# Substitutions in an antibody Fv against a halobacterial zinc finger protein

The target is the small CPxCG-related zinc finger protein from Halobacteria.

Target sequence: MRSAPAPTDPDPVAEVACPECDAPVAVSVPDREAEPTVRPYVAAFGDHSVARCSAGHEFWVYYC

Starting Fv, numbered sequentially along each chain: VH: EVQLVQSGAEVKKPGASVKVSCKASGYTSTNYSIHWVRQAPGQGLEWIGYIKFKTGGTTYRRKFQGRVTMTADTSTSTVYMELSSLRSEDTAVYYCARNSDDPELKVYWGQGTLVTVSS VL: DVQVTQSPSSLSASVGDRVTITCRSSQSLLLSNGVNALSWYLHKPGKAPQLLIYEASRRVSGVPDRFSGSGSGTDFTLTISSLQPEDFATYYCQQSLKTPVTFGQGTKVEIK

Backbone model:
Amino acid sequence: MRSAPAPTDPDPVAEVACPECDAPVAVSVPDREAEPTVRPYVAAFGDHSVARCSAGHEFWVYYC
Amino acid sequence: EVQLVQSGAEVKKPGASVKVSCKASGYTSTNYSIHWVRQAPGQGLEWIGYIKFKTGGTTYRRKFQGRVTMTADTSTSTVYMELSSLRSEDTAVYYCARNSDDPELKVYWGQGTLVTVSS
Amino acid sequence: DVQVTQSPSSLSASVGDRVTITCRSSQSLLLSNGVNALSWYLHKPGKAPQLLIYEASRRVSGVPDRFSGSGSGTDFTLTISSLQPEDFATYYCQQSLKTPVTFGQGTKVEIK
């Protein structure tokens, strides 16, 4: 018999590359089908989050 | 190279619906969202909502919720925005737009579609 | 929702004049890394909006040096240092901090 379900799974994550140095960065995404894109600048449209690579570069993650 | 081409001008009566198309060409990625923005005569630009091309997921501005429907046809690389229960204040030029993958351009805009609502 | 408000709504100026347009936001547009999520557009009748300035102060490639953006937080300015005949247009600010995306009411610049 299976026990009661665990609490909901944590938010899905995806791996993106820093647009400055290509370092891999894990980011949360709204769903598993999200294929985030990254930009070194704030785009005109779309919800985003700010991410930082291990070298300290900051960039914007967009959820298309 | 990358272009967003919209359908032609429409004339509608109050209470009718209009469906504007936006066809993407010049690239192979499906990982983008199409945003819709309109401008009524003598008014500023107003964001309506967006559709994620690949999934069909949508977000609409609250004032259009219930009157706007956006759809995507992946086989033709075309997005549609349908606005129902038209009123005279819906007369506007409707634009589709998306963020550019080219850092030099930042954004692509369609040429605009004039929708005129008159009795 | 984030509101952005421009002033003036219109102005008349001569070629060569310095033109200043302001944009005020109801919420700070300053992101944690010191970048502001504000853009400026030029819009002419019958054409699509043209992005001039992003991140409050950065010019898009190909935009002439006479266009500059400044400000941070809630108060922003677009300056045209020496107005040219082709600058006759309506200018809009746009916040890109959060959905819904919002634009200022526009500033119509008329050349005498």

All structures and outcomes described here are computed predictions, plausible but unverified by measurement.

## Design 1: heavy-chain Asn99Asp + Pro103Asp

Heavy-chain Asn99, in CDR-H3, lies against target Ala43 and Phe45 and hydrogen-bonds to the latter's backbone, while heavy-chain Pro103 grazes target Tyr41. With both substitutions applied, predicted binding is reduced, so the starting Fv remains the template, the best design so far.

Asp99 gains a salt bridge to target Arg39, but heavy-chain Asp101 loses its own. The new carboxylate may simply take over a neighbor's partner while adding a charge that is costly to bury.

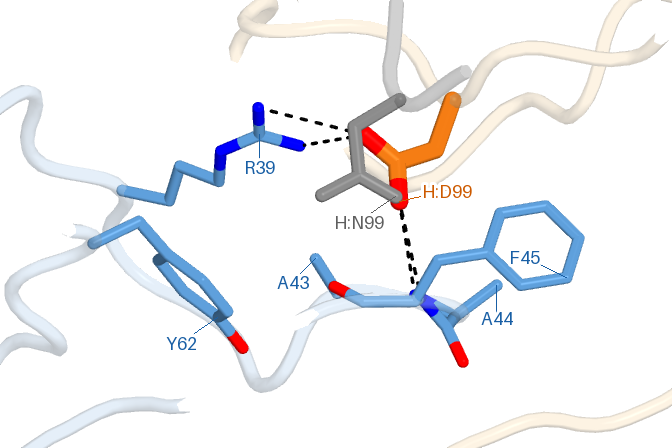
Heavy-chain Asn99Asp near target Arg39, Ala44 and Phase45, with the old side chain gray, the new one orange and target residues blue. In every panel, a dashed line is a polar contact in that particular model; the text follows the consensus of the predictions, so the two can differ.

## Design 2: heavy-chain His35Tyr + Asn99Met

Heavy-chain His35, in CDR-H1, and Asn99 both rest against target Phe45. There is reason to expect that this pair makes binding weaker, and the template stays.

The variant cannot be placed reliably, so its contacts are unknown. Larger side chains might crowd the target's ring, and methionine lacks asparagine's hydrogen-bonding amide.

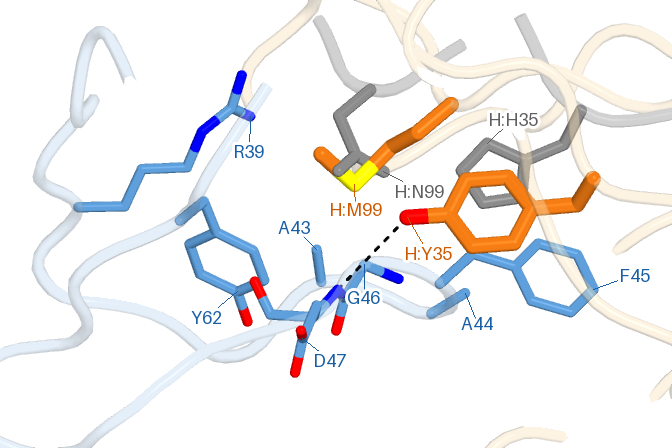
Heavy-chain His35Tyr + Asn99Met beside the target stretch from Ala43 to Asp47.

## Design 3: heavy-chain Asn31Asp + light-chain Thr99Arg

Heavy-chain Asn31, in CDR-H1, hydrogen-bonds to the backbone of target Glu35. Light-chain Thr99, in CDR-L3, bonds to target Asp47 through both backbone and side chain. Basically, these substitutions push predicted binding sharply downward, and neither is kept.

No trustworthy arrangement emerges. Aspartate may repel target Glu35, and arginine, though opposite in charge to target Asp47, may be too long for threonine's place.

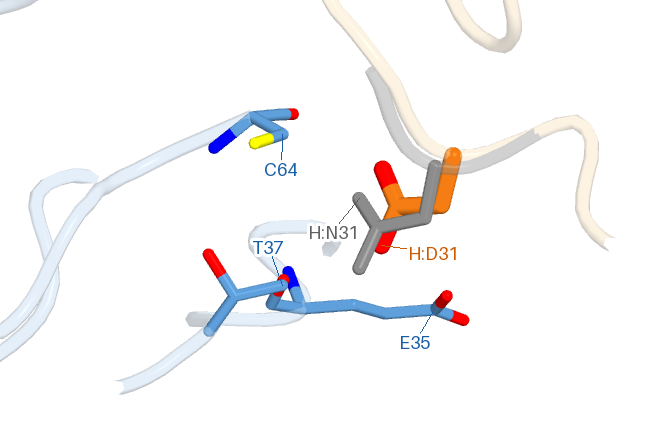
Heavy-chain Asn31Asp, overlaid on the template's pose, near target Glu35 and Thr37.

## Design 4: heavy-chain Asn99Val + light-chain Gln94Phe

Heavy-chain Asn99 and light-chain Gln94, in CDR-L3, hydrogen-bond to the target backbone at Phe45 and Ala44, respectively. If these substitutions were made, binding would be expected to suffer severely. The template is unchanged.

The modelled complex is too uncertain to read. Neither new side chain can hydrogen-bond, so polar groups on the target backbone could be left buried without partners.

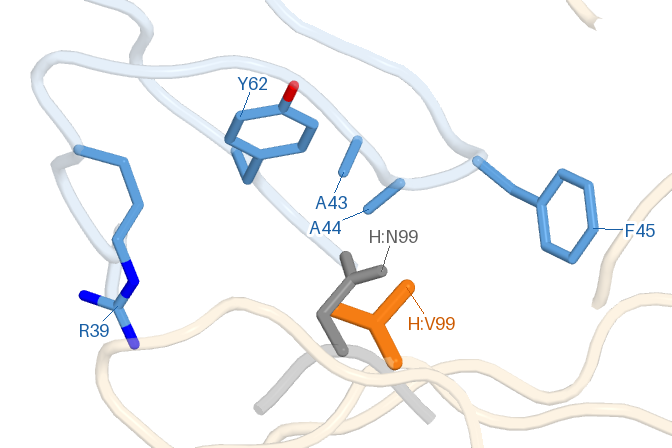
Heavy-chain Asn99Val with target Ala43, Ala44 and Phe45.

## Design 5: light-chain Lys98Tyr + Val101Ile

In CDR-L3, light-chain Lys98 brushes target Asp47, and light-chain Val101 sits against target Phe45. This pair is expected to lower affinity and is set aside.

No dependable contacts are available to explain why. Isoleucine's extra carbon may not fit, or a positive charge near the target's aspartate may be missed.

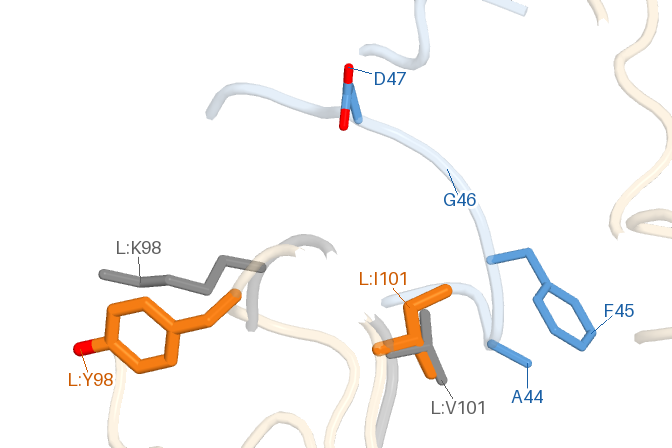
Light-chain Lys98Tyr + Val101Ile near target Phe45 and Asp47.

## Design 6: heavy-chain Asn31Leu + Pro103Arg

Heavy-chain Asn31 touches target Glu35 and bonds to its backbone, whereas heavy-chain Pro103 hardly reaches target Tyr41. What this pair does to predicted binding is strengthen it, and both substitutions enter the template.

Leu31 gives up the hydrogen bond but lies against target Glu35 and Thr37. Arg103 only skims target Pro40 and Tyr41, yet its loop engages differently: the heavy-chain Asp102 backbone bonds to target Tyr41, and heavy-chain Leu105 meets target Tyr41 and Ala43. Leucine's nonpolar surface, a loop freed from proline, or both could account for the gain.

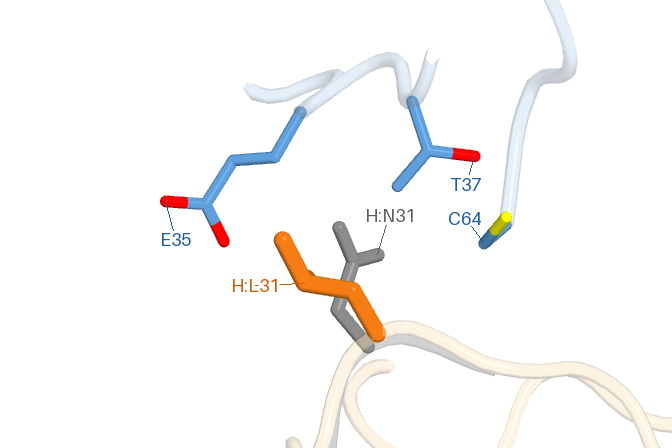
Heavy-chain Asn31Leu beside target Glu35 and Thr37.

## Design 7: heavy-chain Tyr32Phe + light-chain Thr99Ser

Heavy-chain Tyr32, in CDR-H1, has marginal contact with target Cys64, and light-chain Thr99 hydrogen-bonds to target Asp47. With these substitutions applied, modelled binding is enhanced, and this design becomes the template.

Phe32 remains peripheral, while Ser99 keeps the side-chain hydrogen bond but loses the backbone one. Target Phe45 now meets heavy-chain framework residues Val37 and Trp47 and no longer leans on heavy-chain Asn99. The smaller side chains may let the target settle deeper, though neither can be credited alone.

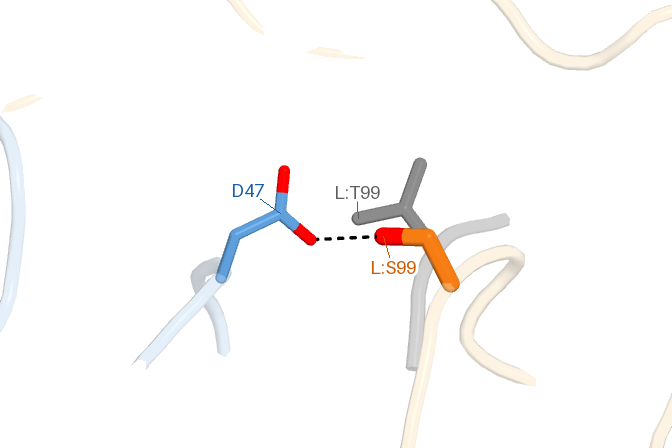
Light-chain Thr99Ser next to target Asp47.

## Design 8: heavy-chain Glu104Ile + light-chain Gln94Arg

Heavy-chain Glu104, in CDR-H3, grazes target Tyr41, while light-chain Gln94 bonds to the backbone of target Ala44. There is reason to expect that this pair makes binding much weaker, so it is dropped.

How the variant would sit is unresolved. As in design 4, a bulkier residue replaces Gln94, suggesting that this site favors glutamine's size and neutral amide.

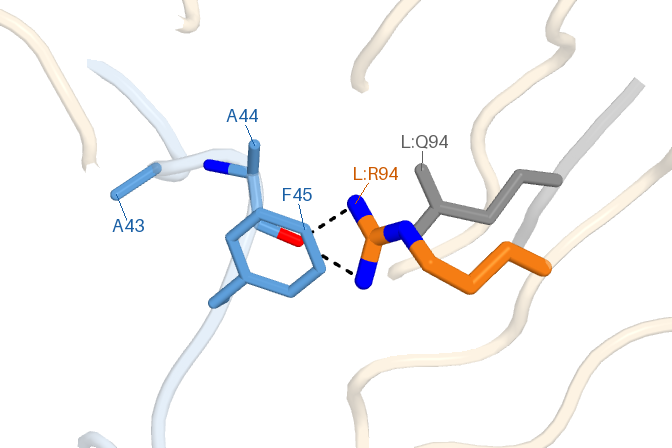
Light-chain Gln94Arg with target Ala43, Ala44 and Phe45.

## Design 9: heavy-chain Lys52Met + light-chain Arg58Met

Heavy-chain Lys52, in CDR-H2, lies against target Cys64. Light-chain Arg58, in CDR-L2, skims target Pro40 and Tyr41. Basically, the two methionines push computed binding downward, and the template stands.

Met52 keeps its contact, but Met58 has no consistent partner, and heavy-chain Asp101 loses its salt bridge to target Arg39. Removing two positive charges may weaken attraction to this acidic target.

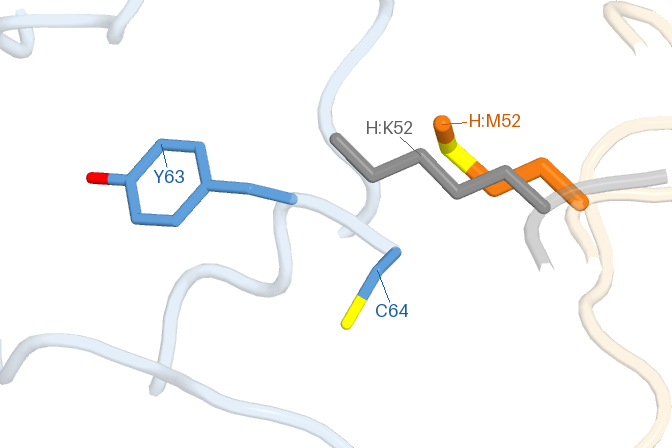
Heavy-chain Lys52Met near target Tyr63 and Cys64.

## Design 10: heavy-chain Leu105Phe + Val107Phe

In CDR-H3, heavy-chain Leu105 covers target Tyr41, Ala43 and Ala44, and heavy-chain Val107 touches target Phe45. If both became phenylalanine, predicted binding would be badly compromised. Neither substitution is carried forward.

The prediction settles on no clear geometry. Two added rings probably overfill a space that aliphatic side chains already occupy well.

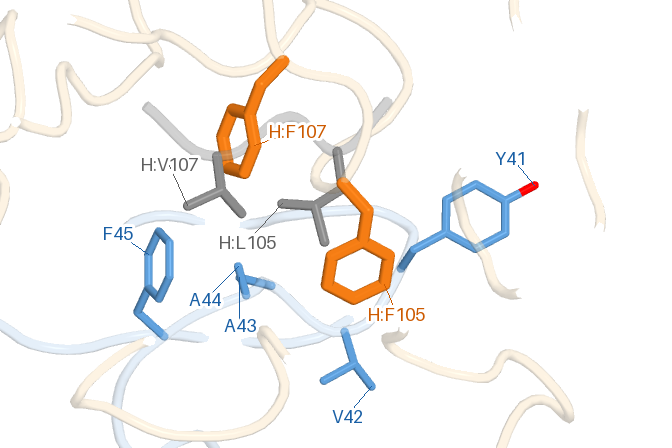
Heavy-chain Leu105Phe + Val107Phe along the target stretch from Tyr41 to Phe45.

## Design 11: heavy-chain Leu31Asn + Arg103Asp

In the current template, heavy-chain Leu31 rests on target Glu35 and Thr37, and heavy-chain Arg103 hydrogen-bonds to the backbone of target Pro19. These substitutions are expected to lower affinity, so the template is retained.

Asn31 recovers its bond to the target Glu35 backbone but loses target Thr37. Asp103 merely brushes target Pro40 and Tyr41. Less packing and an acidic side chain facing an acidic target could each contribute.

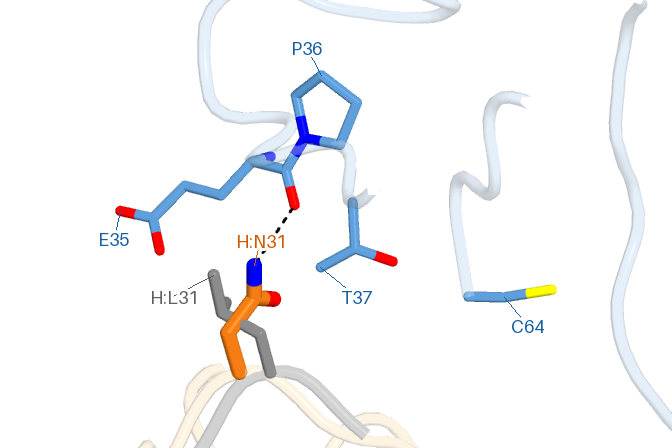
Heavy-chain Leu31Asn with target Glu35, Pro36 and Thr37.

## Design 12: heavy-chain His35Phe + Lys54Glu

Heavy-chain His35 contacts target Phe45, and heavy-chain Lys54, in CDR-H2, forms a salt bridge with target Glu35. What this pair does to modelled binding is weaken it greatly, and it is discarded.

Phe35 touches target Phe45 and Gly46, so packing there appears intact. Glu54, however, puts a negative charge close to target Glu35. Turning attraction into repulsion is the likelier cause, although the two substitutions are not tested separately.

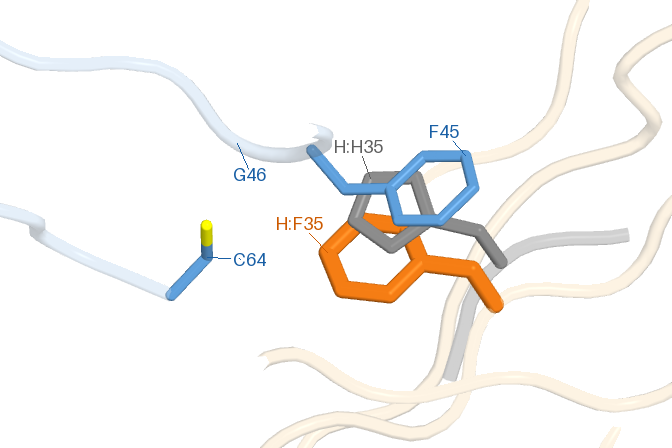
Heavy-chain His35Phe beside target Phe45 and Gly46.

## Design 13: heavy-chain Arg103Gly + light-chain Ser99Tyr

Heavy-chain Arg103 bonds to the backbone of target Pro19, and light-chain Ser99 to target Asp47. With these substitutions applied, predicted binding is greatly reduced, and the template holds.

Both bonds disappear: Gly103 only grazes target Tyr41, and Tyr99 leans on target Gly46 and Asp47. Target Phe45 loses contact with heavy-chain Val37 and Trp47. Bulk at light-chain position 99 may hinder close approach, consistent with design 3, while glycine may loosen CDR-H3.

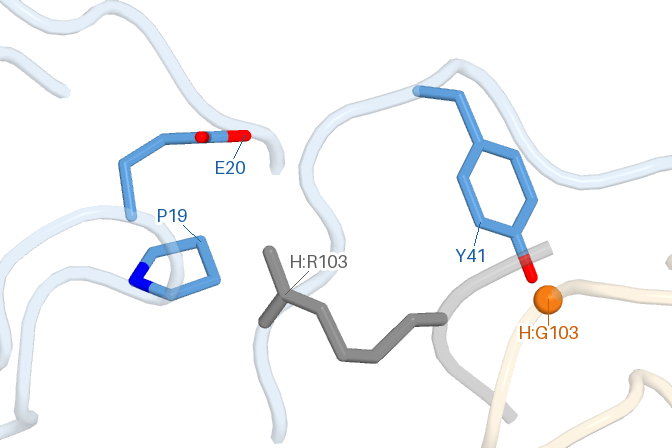
Heavy-chain Arg103Gly with target Pro19, Glu20 and Tyr41.

## Design 14: light-chain Leu31Tyr + Asn33Leu

In CDR-L1, light-chain Leu31 touches target Trp60, and light-chain Asn33 touches target Glu58 and Trp60. There is reason to expect that this pair makes binding stronger, and both substitutions join the template.

Tyr31 spans target Val42, Val50 and Trp60 and hydrogen-bonds to target His48. Leu33 lies along target Arg52 and Glu58, both of which gain hydrogen bonds from light-chain Ser32. Tyrosine seems suited to this patch because its ring covers nonpolar surface while its hydroxyl can reach a polar partner.

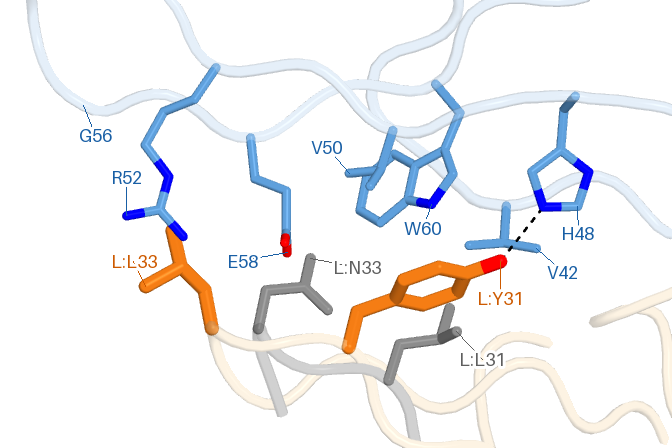
Light-chain Leu31Tyr + Asn33Leu among target Val42, His48, Val50, Arg52, Glu58 and Trp60.

## Design 15: heavy-chain Asn99Asp + light-chain Tyr31Leu

Heavy-chain Asn99 touches target Ala43 and bonds to the target Phe45 backbone. Light-chain Tyr31 engages target Val42, His48, Val50 and Trp60. Basically, this pair pushes predicted binding downward, and it is not adopted.

Light-chain Leu31 retains only target Trp60. Asp99 adds a bond to the target Ala44 backbone, but heavy-chain Val37 and Trp47 lose target Phe45. The added bond apparently cannot offset the lost packing or the cost of burying a charge.

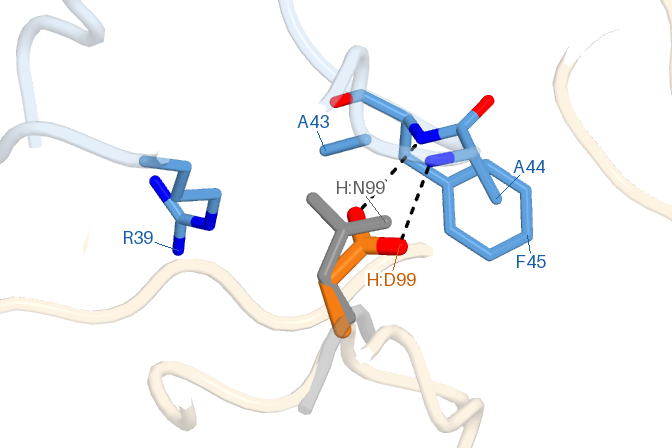
Heavy-chain Asn99Asp near target Arg39, Ala43, Ala44 and Phe45.

## Design 16: heavy-chain Phe32Tyr + light-chain Tyr31Leu

Heavy-chain Phe32 scarcely meets target Cys64, while light-chain Tyr31 covers the patch around target Val50 and Trp60. If both were returned to their starting residues, binding would be expected to weaken. The template keeps both as they are.

Heavy-chain Tyr32 stays marginal. Light-chain Leu31 reaches target Val42 and Trp60 but not His48 or Val50, and its loop neighbors lose target Arg52. Together with design 15, this suggests that the light-chain tyrosine matters.

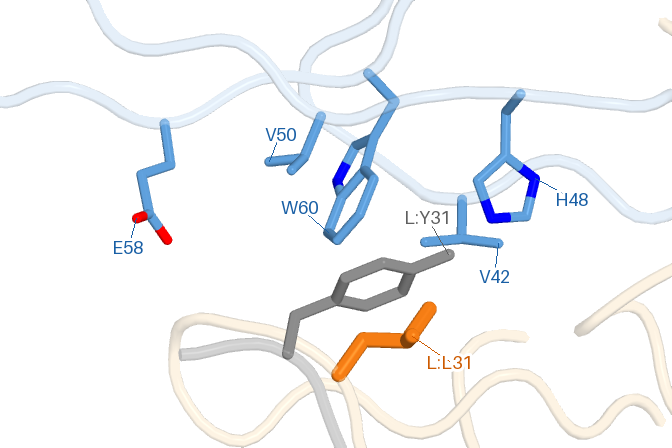
Light-chain Tyr31Leu with target Val42, His48, Val50 and Trp60.

## Design 17: heavy-chain Leu31Asn + Leu105Pro

Heavy-chain Leu31 lies against target Glu35 and Thr37, and heavy-chain Leu105 against target Tyr41, Ala43 and Ala44. This pair is expected to lower affinity, leaving the template in place.

Asn31 hydrogen-bonds to target Thr37 and the Glu35 backbone, while Pro105 keeps only target Tyr41. The polar contacts seem not to repay the lost nonpolar ones, and proline may also constrain the loop.

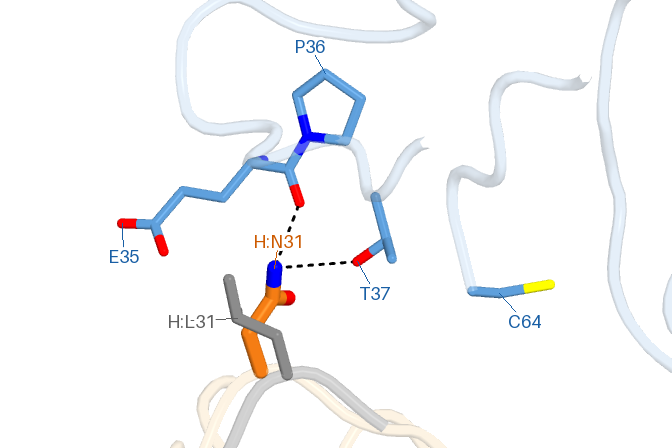
Heavy-chain Leu31Asn beside target Glu35 and Thr37.

## Design 18: heavy-chain Asn99Phe + Asp101Trp

Heavy-chain Asn99 bonds to the backbone of target Phe45, and heavy-chain Asp101 forms a salt bridge with target Arg39. What these substitutions do to predicted binding is weaken it markedly, and neither is kept.

No reliable complex is obtained. Two large aromatics would presumably remove both polar interactions and crowd CDR-H3.

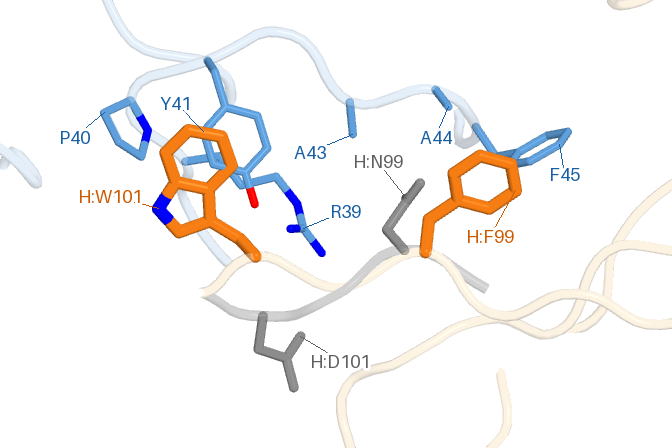
Heavy-chain Asn99Phe + Asp101Trp, overlaid on the template's pose, near target Arg39, Tyr41 and Phe45.

## The resulting Fv

The best overall is design 14, predicted to bind far better than the start, with a confidently modelled interface. It carries heavy-chain Asn31Leu + Tyr32Phe + Pro103Arg and light-chain Leu31Tyr + Asn33Leu + Thr99Ser.

Final sequence: VH: EVQLVQSGAEVKKPGASVKVSCKASGYTSTLFSIHWVRQAPGQGLEWIGYIKFKTGGTTYRRKFQGRVTMTADTSTSTVYMELSSLRSEDTAVYYCARNSDDRELKVYWGQGTLVTVSS VL: DVQVTQSPSSLSASVGDRVTITCRSSQSLLYSLGVNALSWYLHKPGKAPQLLIYEASRRVSGVPDRFSGSGSGTDFTLTISSLQPEDFATYYCQQSLKSPVTFGQGTKVEIK

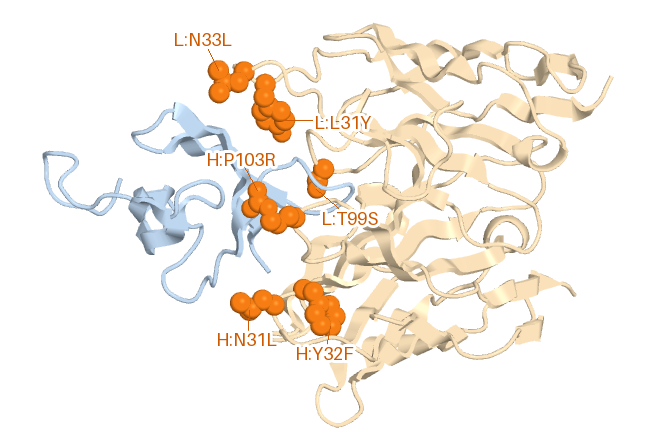
The whole final complex, with the target pale blue, the binder pale orange and side chains that differ from the start as orange spheres.

## What this target wants from a binder

The predictions favor a snug pocket for target Phe45, lined by heavy-chain His35, Val37, Trp47, Val107 and Trp109 and light-chain Val101 and Phe103. Neutral amides at heavy-chain Asn99 and light-chain Gln94 hold the backbone of that target loop, and a small hydroxyl side chain at light-chain position 99 suits target Asp47.

Around this core, they favor leucines at heavy-chain positions 31 and 105, and light-chain Tyr31 with Leu33 over the target strands bearing His48, Val50, Arg52, Glu58 and Trp60. They also favor complementary charges: heavy-chain Lys54, Asp101 and Arg103 pair with target Glu35, Arg39 and Glu20, respectively, in the final model.

The predictions disfavor enlarging the pocket's lining, replacing either amide, and removing positive charge or placing acids near the target's own. Because substitutions come in pairs throughout, each single-position preference remains an inference.